# Reading a helical minibinder against a lyase-family enzyme, mutation by mutation

Target sequence: MADDGRISRRRSVFARNVVHTGYLVGDIERSLRFYEKFGFGIHIRMPMGDAEQNKIGEVVFLALPGDGPRLELQQLFARPVPDAGNARGHIGITIDDMDIALAALVREGITPETPPFRPVKDGATICFFRDPDGHLVELLAGLEL

Starting binder, 65 residues: MTPEEQFQALLAEFYSLLDQYQDSDGKDAARYLRMIKAVVKKMSDHSEKYPQFVDKVETYEIYFG

Backbone model:
């Protein structure tokens, strides 16, 4: 049966999208080598400060092929970044096939933090990875959003 | 048993229970979920003694902590 087309309530009057999440990293080039193996490409890369006279860091926004949010990586040259640890949240990346993704990542030398498993009954199969700074990356196969 | 062997035994128990949870219905599923959470609690306690397991245990705590 078709609904009569009414939307019961708007969720926001001013916000549109989550457009990125960001991590501080110790070495952007190291992070780029890690994230490119997951299929990320550079969307935007820019200096922080004056590129010629007072460059204090770099920012890069990474994108996967879909229309999802960007991953922002930021390096501040004068500031050491401790390992991230576990309480800092994580990003989730949807994939089509866990076996294909794992084979590709293992071939590139990336070892998962966990075997794949399905934590929610009838839900997605997940697998966790850690980036070079300790940030968690979650792959999800079979997630319907 | 070494701390690594102890942790691997907890993981084996976790994955065995997770398989049963996935195959279960209703009140059996609720019971298996409680048992899974209890094993993850044991992993958490283990990582308090042996900090080298903290990172790995926290991945399981995301869903079952």
């Amino acid at each position: 049966m078709a609904d009569d087309g009414r939307i019961s309530r708007r969720r926001s009057v001013f916000a549109r999208n989550v457009v990125h999440t960001g991590y501080l990293v110790g070495d952007i080039e190291r992070s780029l080598r890690f994230y490119e193996k997951f299929g990320f490409g550079i969307h935007i890369r820019m200096p922080m400060g004056d590129a010629e006279q007072n460059k204090i860091g770099e920012v890069v926004f990474l994108a996967l092929p879909g229309d999802g949010p960007r991953l922002e990586l930021q390096q501040l040259f004068a500031r050491p970044v401790p390992d991230a640890g576990n309480a800092r949240g994580h990003i989730g990346i949807t994939i089509d096939d866990m076996d294909i993704a794992l084979a590709a990542l293992v071939r590139e030398g990336i070892t998962p933090e966990t075997p794949p498993f399905r934590p929610v009954k009838d839900g997605a199969t997940i697998c966790f990875f850690r980036d070079p700074d300790g940030h968690l990356v979650e792959l999800l196969a079979g997630l319907e959003l | 048993m070494t701390p690594e062997e102890q942790f691997q035994a907890l993981l084996a128990e976790f994955y065995s229970l997770l398989d049963q949870y996935q195959d279960s219905d209703g009140k059996d599923a609720a019971r298996y979920l409680r048992m899974i959470k209890a094993v993850v609690k044991k992993m958490s306690d283990h990582s308090e003694k042996y900090p080298q397991f903290v990172d790995k245990v926290e991945t399981y705590e995301i869903y079952f902590g």

The target is a catechol 2,3-dioxygenase-like lactoylglutathione lyase family enzyme from Hyphomicrobiales, and the sequence may be only one of its domains. No binding was measured here: structures and outcomes alike are computed.

The site joins a strand face (target Ile126, Phe128, Arg130, Leu136, Glu138, Leu140) to loops around target Gly85–His90 and Glu113–Asp122. It mixes nonpolar surface, notably Phe117, Pro119, Ile126 and Phe128, with charged residues such as Arg88, Glu113, Lys121 and Arg130. The binder meets it mainly with helix 1 and helix 3. In helix 1, Tyr15 and Leu18 lie on target Phe117. In helix 3, Thr59, Tyr60, Ile62, Tyr63 and Phe64 cover much of the nonpolar surface.

Each design below changes the working design, meaning the best one so far, and replaces it only if it is predicted to be better.

## 1. Y60W/F64V

Both mutations sit near the end of helix 3. Tyr60 packed against target Thr114 and Phe117, and Phe64 against target Pro119. Predicted affinity fell sharply, and the model found no reliable placement for the new side chains. Size is a possible reason: tryptophan is bulkier than tyrosine, and valine smaller than phenylalanine. The working design stayed as it was.

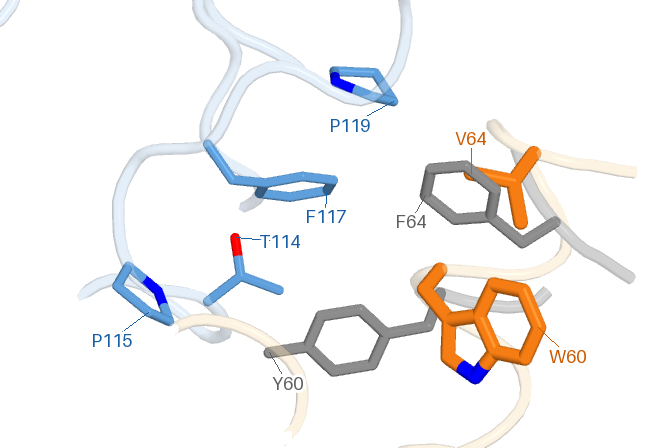
Close-up of Y60W/F64V with target Thr114, Pro115, Phe117 and Pro119; old side chains are gray, new ones orange and target residues blue. Throughout, dashed lines are the polar contacts of just the one model drawn; the text counts only contacts that most of the models share.

## 2. Y21M/D55N

Tyr21, in helix 1, lay against target Lys121. Asp55, in helix 3, packed on target Arg130 and hydrogen-bonded to it through its own backbone. Predicted affinity rose, so both mutations were carried forward. Asn55 kept both contacts, while Met21 touched target Val120 as well as Lys121. That extra nonpolar contact may have helped, though the two mutations were not tested apart.

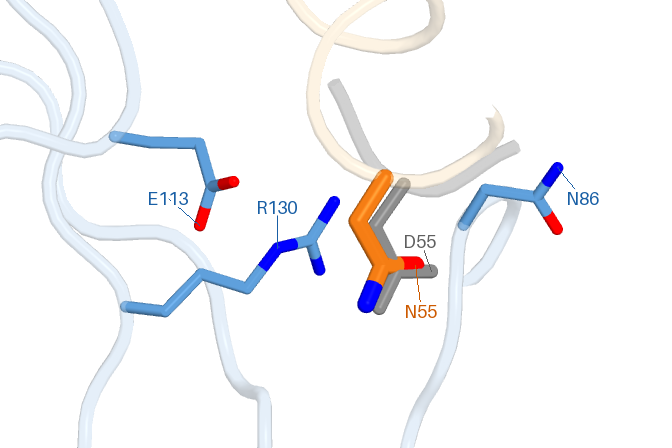
Close-up of D55N with target Asn86, Glu113 and Arg130.

## 3. N55S/F64Y

Asn55 still held target Arg130 as described above, and Phe64 now rested on target Phe117 and Pro119. With serine and tyrosine in their places, predicted affinity dropped a long way, and no trustworthy pose emerged. Tyrosine's added hydroxyl may suit this nonpolar spot poorly. The working design kept Asn55 and Phe64.

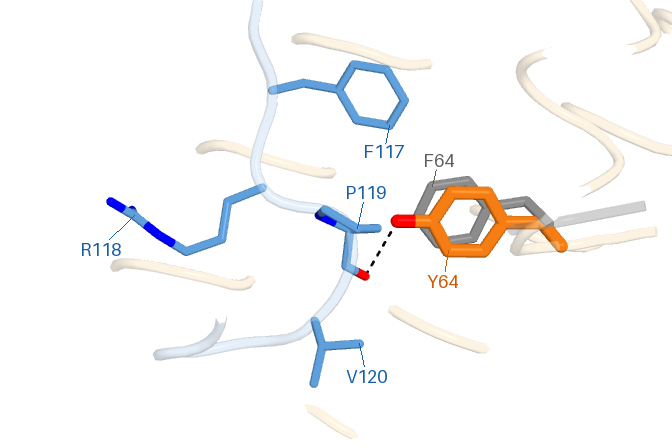
Close-up of F64Y with target Phe117, Arg118, Pro119 and Val120.

## 4. I62V/Y63R

Ile62 packed on target His90 and Phe128. Its neighbor Tyr63 sat among target Phe117, Pro119, Ile126 and Phe128, and also hydrogen-bonded to target Glu138. The result was a large fall in predicted affinity, with no dependable contacts to read. Arginine could in principle attract Glu138, but its charge probably fits badly among so many nonpolar neighbors. Neither mutation was kept.

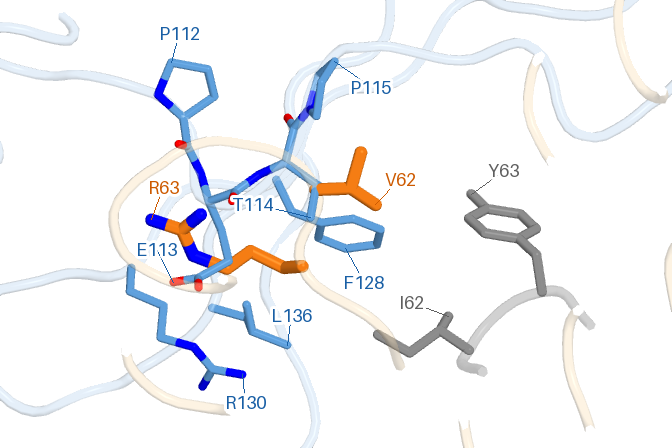
Close-up of Y63R and I62V, laid onto the earlier design's pose, with target residues including Glu113, Thr114, Phe128, Arg130 and Leu136.

## 5. E58S/Y63S

Glu58 touched target Asn86, hydrogen-bonded to the backbone of target Ala87 and formed a salt bridge with target Arg130. Tyr63 held the pocket just described. Predicted affinity again fell far below that of the working design, which was retained, and the interface could not be modelled with confidence. Serine at 63 is probably too small to replace the tyrosine ring.

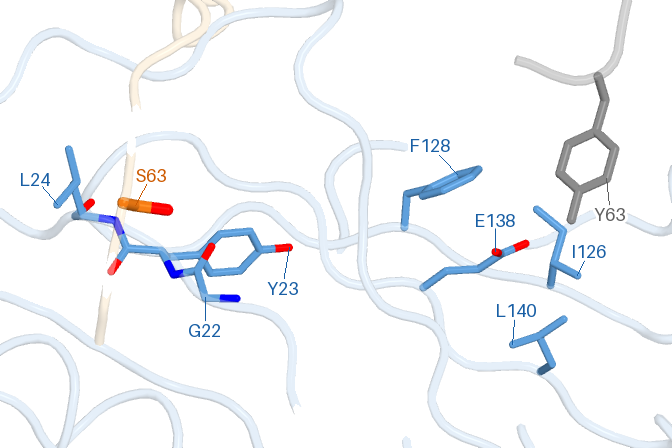
Close-up of Y63S, laid onto the earlier design's pose, with target residues including Leu24, Ile126, Phe128, Glu138 and Leu140.

## 6. Y15A/Y63N

This design changed a tyrosine on each main helix. Tyr15 packed on target Pro115 and Phe117 and hydrogen-bonded to the backbone of Pro115; Tyr63 had its usual contacts. Predicted affinity collapsed, and the new side chains had no reliable position. Two aromatic rings were lost from a largely nonpolar surface, a likely reason, but the pair cannot show which loss mattered more. Both tyrosines stayed.

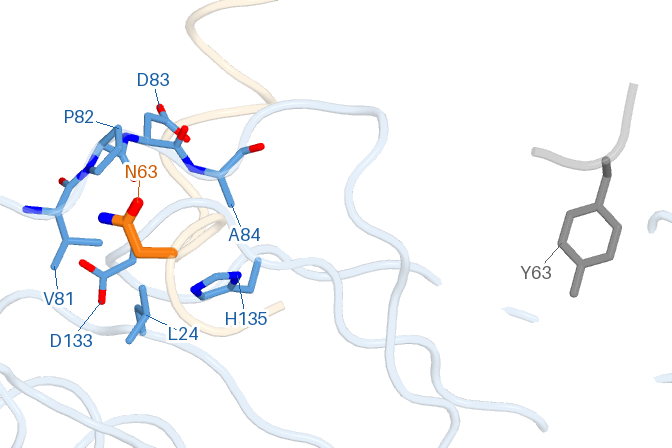
Close-up of Y63N, laid onto the earlier design's pose, with target residues including Leu24, Val81, Pro82, Asp83 and His135.

## 7. L18W/E58P

Leu18 packed on target Phe117 from helix 1, while Glu58 made the contacts with target Asn86, Ala87 and Arg130 already described. The predicted loss of affinity was large, and no firm pose came with it. Tryptophan may simply be too bulky for leucine's place. The working design was unchanged.

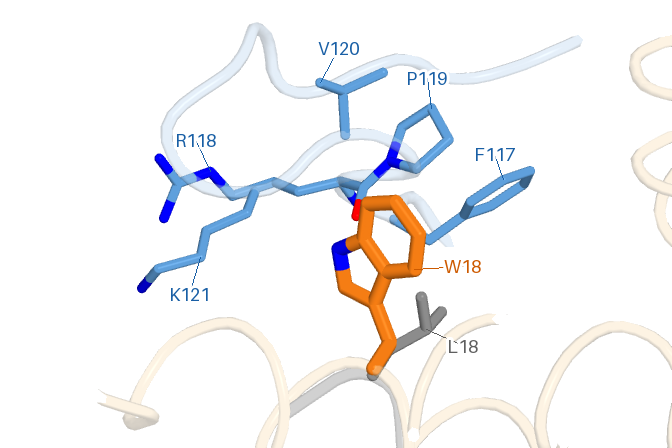
Close-up of L18W, laid onto the earlier design's pose, with target Phe117, Arg118, Pro119, Val120 and Lys121.

## 8. Q22N/T59P

Gln22's side chain hydrogen-bonded to the backbones of target Arg118, Val120 and Asp122 and to the Arg118 side chain. Thr59 packed on target Glu113 and Phe128 and hydrogen-bonded to target Thr114. Predicted affinity hardly moved, and the working design kept its original residues. Asn22 held on to the backbone of Arg118 but lost the other side-chain hydrogen bonds, as its shorter reach might suggest. Pro59 packed on target Thr114, Phe128 and Leu136.

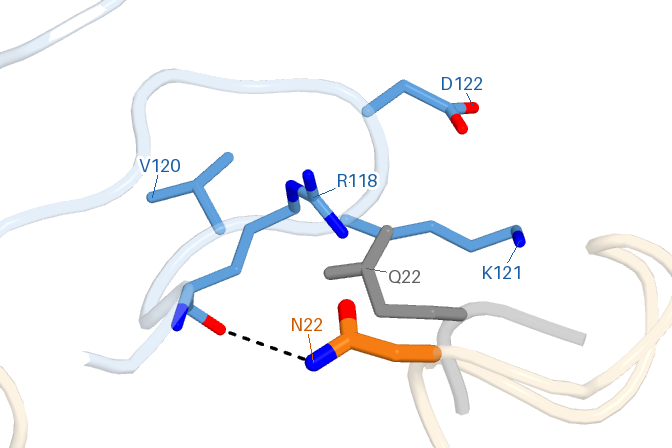
Close-up of Q22N with target Arg118, Val120, Lys121 and Asp122.

## 9. Y15W/Y60T

Tyr15 and Tyr60 both packed on target Phe117, the first also meeting target Pro115 and the second target Thr114. Changing them together brought a steep drop in predicted affinity and no settled interface. Threonine probably cannot cover the surface that Tyr60's ring did. Both tyrosines remained in the working design.

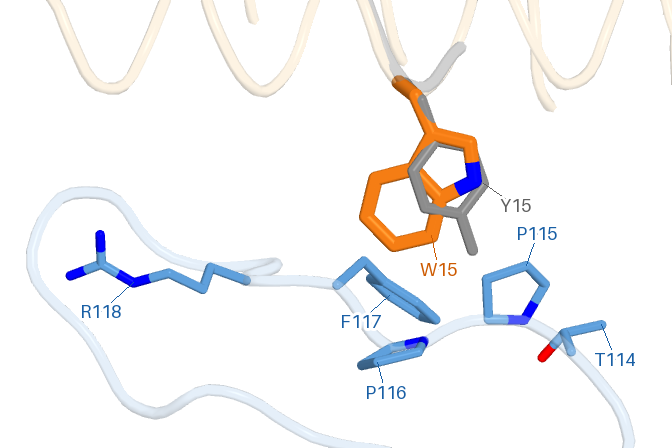
Close-up of Y15W, laid onto the earlier design's pose, with target Thr114, Pro115, Pro116, Phe117 and Arg118.

## 10. V54A/E58T

Val54 made only marginal contact with target Asn86. Glu58 had its salt bridge with target Arg130 and its hydrogen bond to the backbone of Ala87. Predicted affinity rose, and Ala54 and Thr58 joined the working design. Thr58 gave up both polar contacts but packed on target Asn86 and Arg88, and Ile62 also reached Arg88. This new packing may have helped, but the contacts do not fully explain a gain that came with a lost salt bridge.

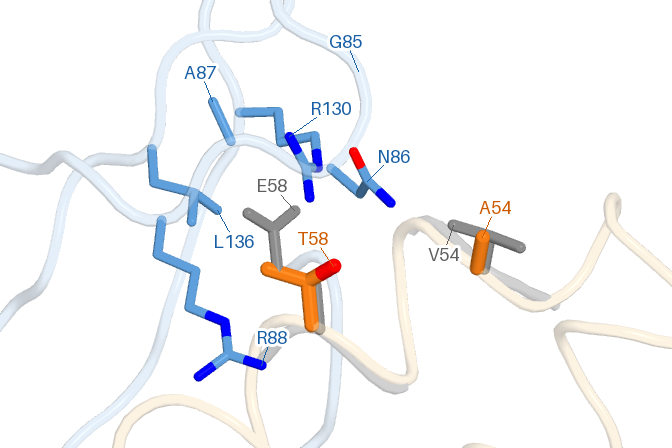
Close-up of E58T and V54A with target Gly85, Asn86, Ala87, Arg88, Arg130 and Leu136.

## 11. E61D/Y63W

Glu61 formed a salt bridge with target Arg88, next to Tyr63 in its pocket. Predicted affinity fell, though less drastically than with the earlier changes at 63. Trp63 kept the hydrogen bond to target Glu138 and most of the packing, and added target Val120. Asp61 scarcely met Arg88, perhaps because aspartate is shorter. The working design kept Glu61 and Tyr63.

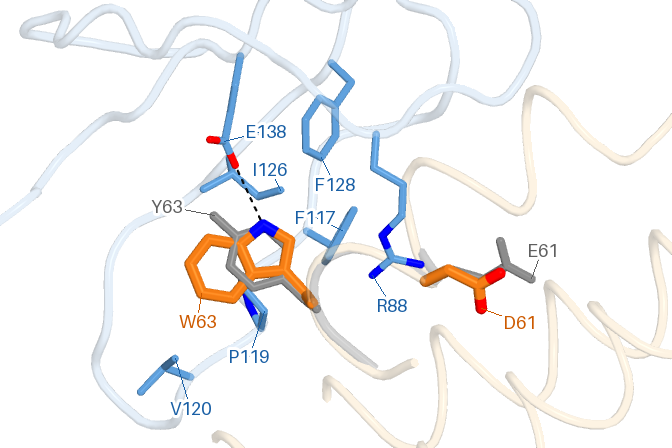
Close-up of Y63W and E61D with target Arg88, Phe117, Pro119, Val120, Ile126, Phe128 and Glu138.

## 12. M21P/K56Y

Met21 packed on target Val120. Lys56 packed on target Glu113 and Thr114, with a salt bridge to Glu113 and a hydrogen bond to its backbone. The two mutations cost a great deal of predicted affinity and left no reliable pose. Proline tends to disrupt the middle of a helix, which may be the trouble in helix 1. Met21 and Lys56 were kept.

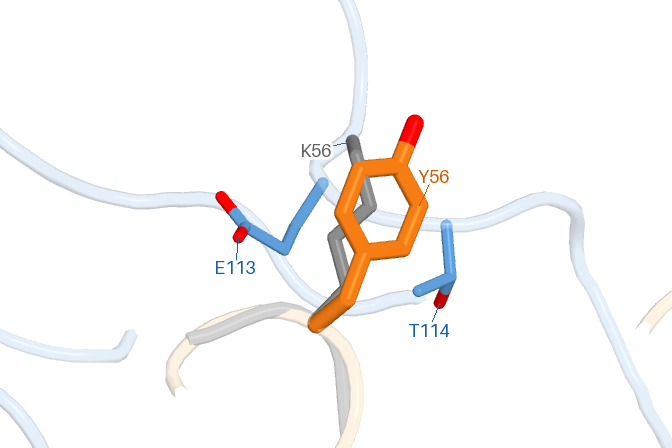
Close-up of K56Y with target Glu113 and Thr114.

## 13. N55D/Y63K

N55D restored the starting residue beside target Arg130, while Y63K put a lysine in the tyrosine's pocket. Predicted affinity was far lower, and the contacts could not be resolved. Since the starting design had carried Asp55, lysine's charge among target Phe117, Pro119, Ile126 and Phe128 is the likelier problem, though the pair leaves this open. Neither mutation was adopted.

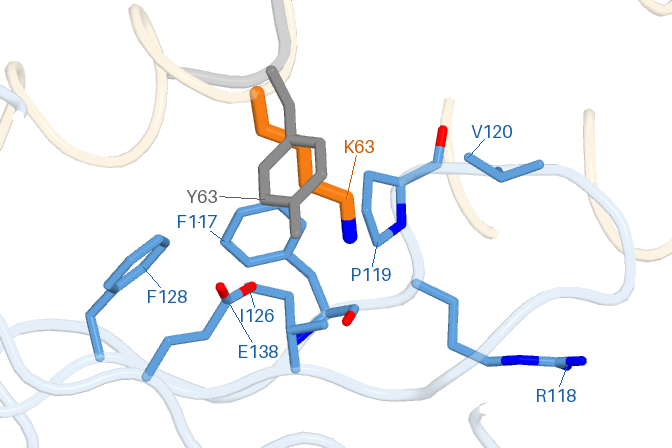
Close-up of Y63K, laid onto the earlier design's pose, with target Phe117, Pro119, Val120, Ile126, Phe128 and Glu138.

## 14. Y15K/T59A

Tyr15 still covered target Pro115 and Phe117, and Thr59 touched target Glu113 and Phe128 while hydrogen-bonding to Thr114. Predicted affinity fell, so the working design stood. Lys15 held no lasting contact with the target, and Ala59 kept only Phe128. A flexible, charged lysine is probably a poor substitute for an aromatic ring here.

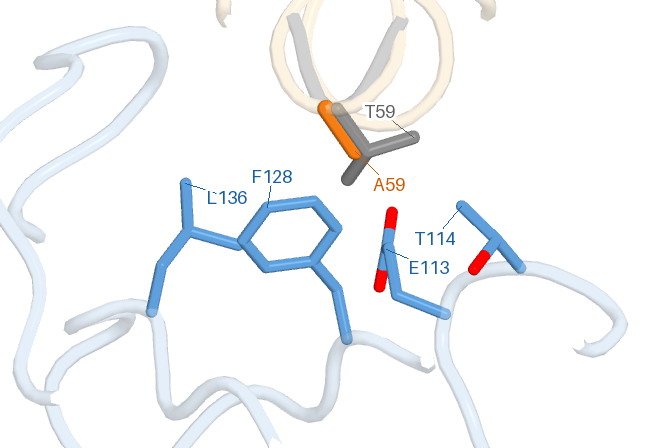
Close-up of T59A with target Glu113, Thr114, Phe128 and Leu136.

## 15. L18H/K56R

Leu18 packed on target Phe117; Lys56 had its salt bridge with target Glu113. The design was predicted to bind less well than the working design, which did not change. His18 packed on Phe117 and Arg118 and hydrogen-bonded to Arg118's backbone, but Gln22 lost its own hydrogen bonds to Arg118 and to the backbone of Val120. The histidine may have gained its contact at Gln22's expense. Arg56 touched only target Thr114.

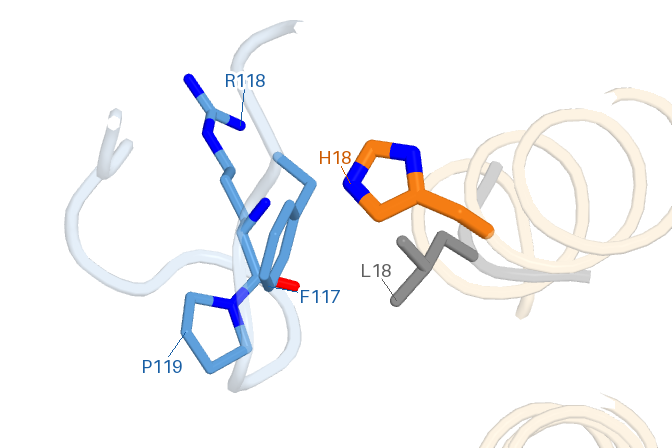
Close-up of L18H with target Phe117, Arg118 and Pro119.

## 16. M21F/T58L/F64W

Met21 packed on target Val120, Thr58 on target Asn86 and Arg88, and Phe64 on target Pro119. Larger side chains at all three positions sent predicted affinity sharply down. Phe21 shifted to target Lys121, Leu58 kept the same neighbors, and Trp64 added target Phe117, while Tyr63 lost its packing on Glu138. Crowding is possible, but the contacts alone do not explain so large a fall. None of the three was kept.

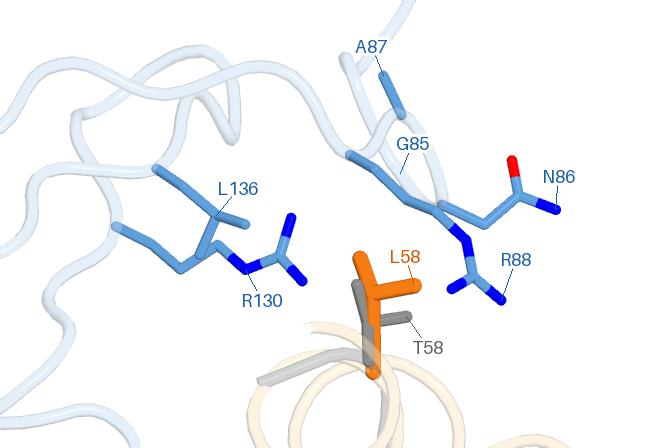
Close-up of T58L with target Gly85, Asn86, Ala87, Arg88, Arg130 and Leu136.

## 17. G26Y/N55W/E61Q

Gly26, in the short helix 2, sat at the edge of contact with target Lys121. Asn55 held target Arg130, and Glu61 paired with target Arg88. Predicted affinity fell heavily, and the working design remained. Tyr26 packed on Lys121 and hydrogen-bonded to target Asp122, and Trp55 added target Asp83. Gln61, being uncharged, lost the salt bridge, but it is unclear whether this outweighed the new contacts.

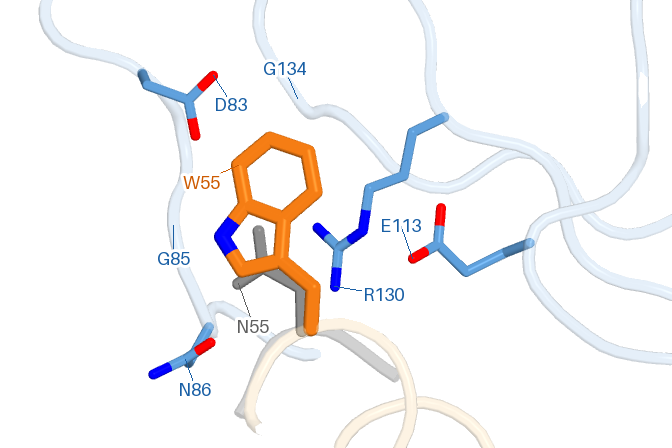
Close-up of N55W with target Asp83, Gly85, Asn86, Glu113, Arg130 and Gly134.

## 18. Y60I/Y63I

Tyr60 packed on target Thr114 and Phe117, and Tyr63 combined nonpolar packing with its hydrogen bond to target Glu138. With isoleucine at both positions, predicted affinity was much lower. Ile63 kept its nonpolar neighbors but lost Glu138, and Ile60 retained only a faint touch on Thr114. Isoleucine has no polar group to meet Glu138, a plausible part of the loss. The tyrosines stayed.

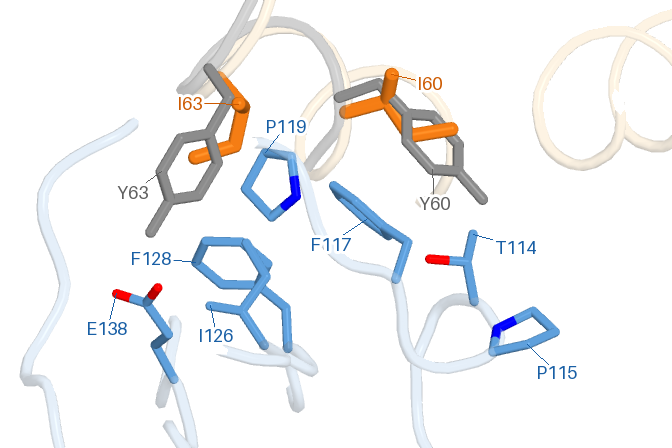
Close-up of Y63I and Y60I with target Thr114, Pro115, Phe117, Pro119, Ile126, Phe128 and Glu138.

## 19. N55S/T59P/E61K

Asn55 packed on target Arg130 and hydrogen-bonded to it through its backbone, Thr59 hydrogen-bonded to target Thr114, and Glu61 paired with target Arg88. Predicted affinity rose, and all three mutations were carried forward. Ser55 kept the backbone hydrogen bond, and Pro59 packed on Thr114 and Phe128. Lys61 packed on Arg88 and hydrogen-bonded to it through its backbone, despite the like charges. The contacts do not clearly explain the gain, nor which mutation produced it.

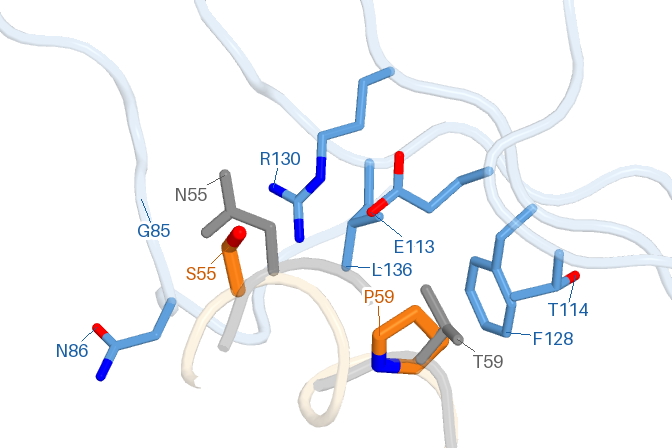
Close-up of T59P and N55S with target Gly85, Asn86, Glu113, Thr114, Phe128, Arg130 and Leu136.

## The final design

The last design was also the best. It carries Y21M, V54A, D55S, E58T, T59P and E61K, and its predicted affinity is far above that of the starting design.

Final binder: MTPEEQFQALLAEFYSLLDQMQDSDGKDAARYLRMIKAVVKKMSDHSEKYPQFASKVTPYKIYFG

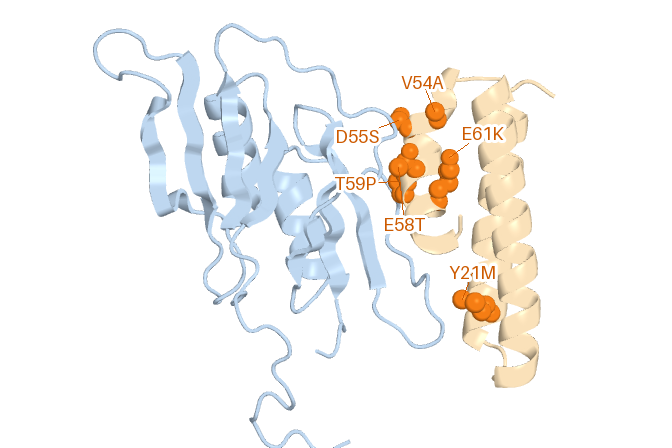
The whole final complex, with the target pale blue, the binder pale orange and the side chains that differ from the start as orange spheres.

## What this target wants from a binder

The predictions favor keeping an aromatic core. Tyr63 matters most clearly: arginine, serine, asparagine, lysine, isoleucine and tryptophan all came with losses, always alongside another mutation. Tryptophan, which kept the ring packing and the hydrogen bond to target Glu138, came with the mildest. Position 63 seems to want a large aromatic side chain with a polar group, not a charged or small one.

Tyr15 and Tyr60 are best left as tyrosines against target Phe117, and Leu18 as a medium-sized nonpolar residue there. Phe64 did not give way profitably to valine, tyrosine or tryptophan. These positions, too, were never changed alone.

Around this core there is more freedom. Position 21 favored flexible methionine over tyrosine, while proline and phenylalanine appeared only in poorer designs. Position 55 accepted small side chains, with its backbone holding target Arg130; tryptophan there came with a large loss. Threonine served well at 58, and proline was tolerated at 59. Gln22 offers several hydrogen bonds to the target's 118–122 loop, though asparagine there, combined with Pro59, cost almost nothing.

Charge near target Arg88 remains unsettled. Shortening or neutralizing Glu61 came with losses, yet lysine was part of the best design. The predictions favor treating salt bridges at this edge as negotiable, and protecting the aromatic packing first.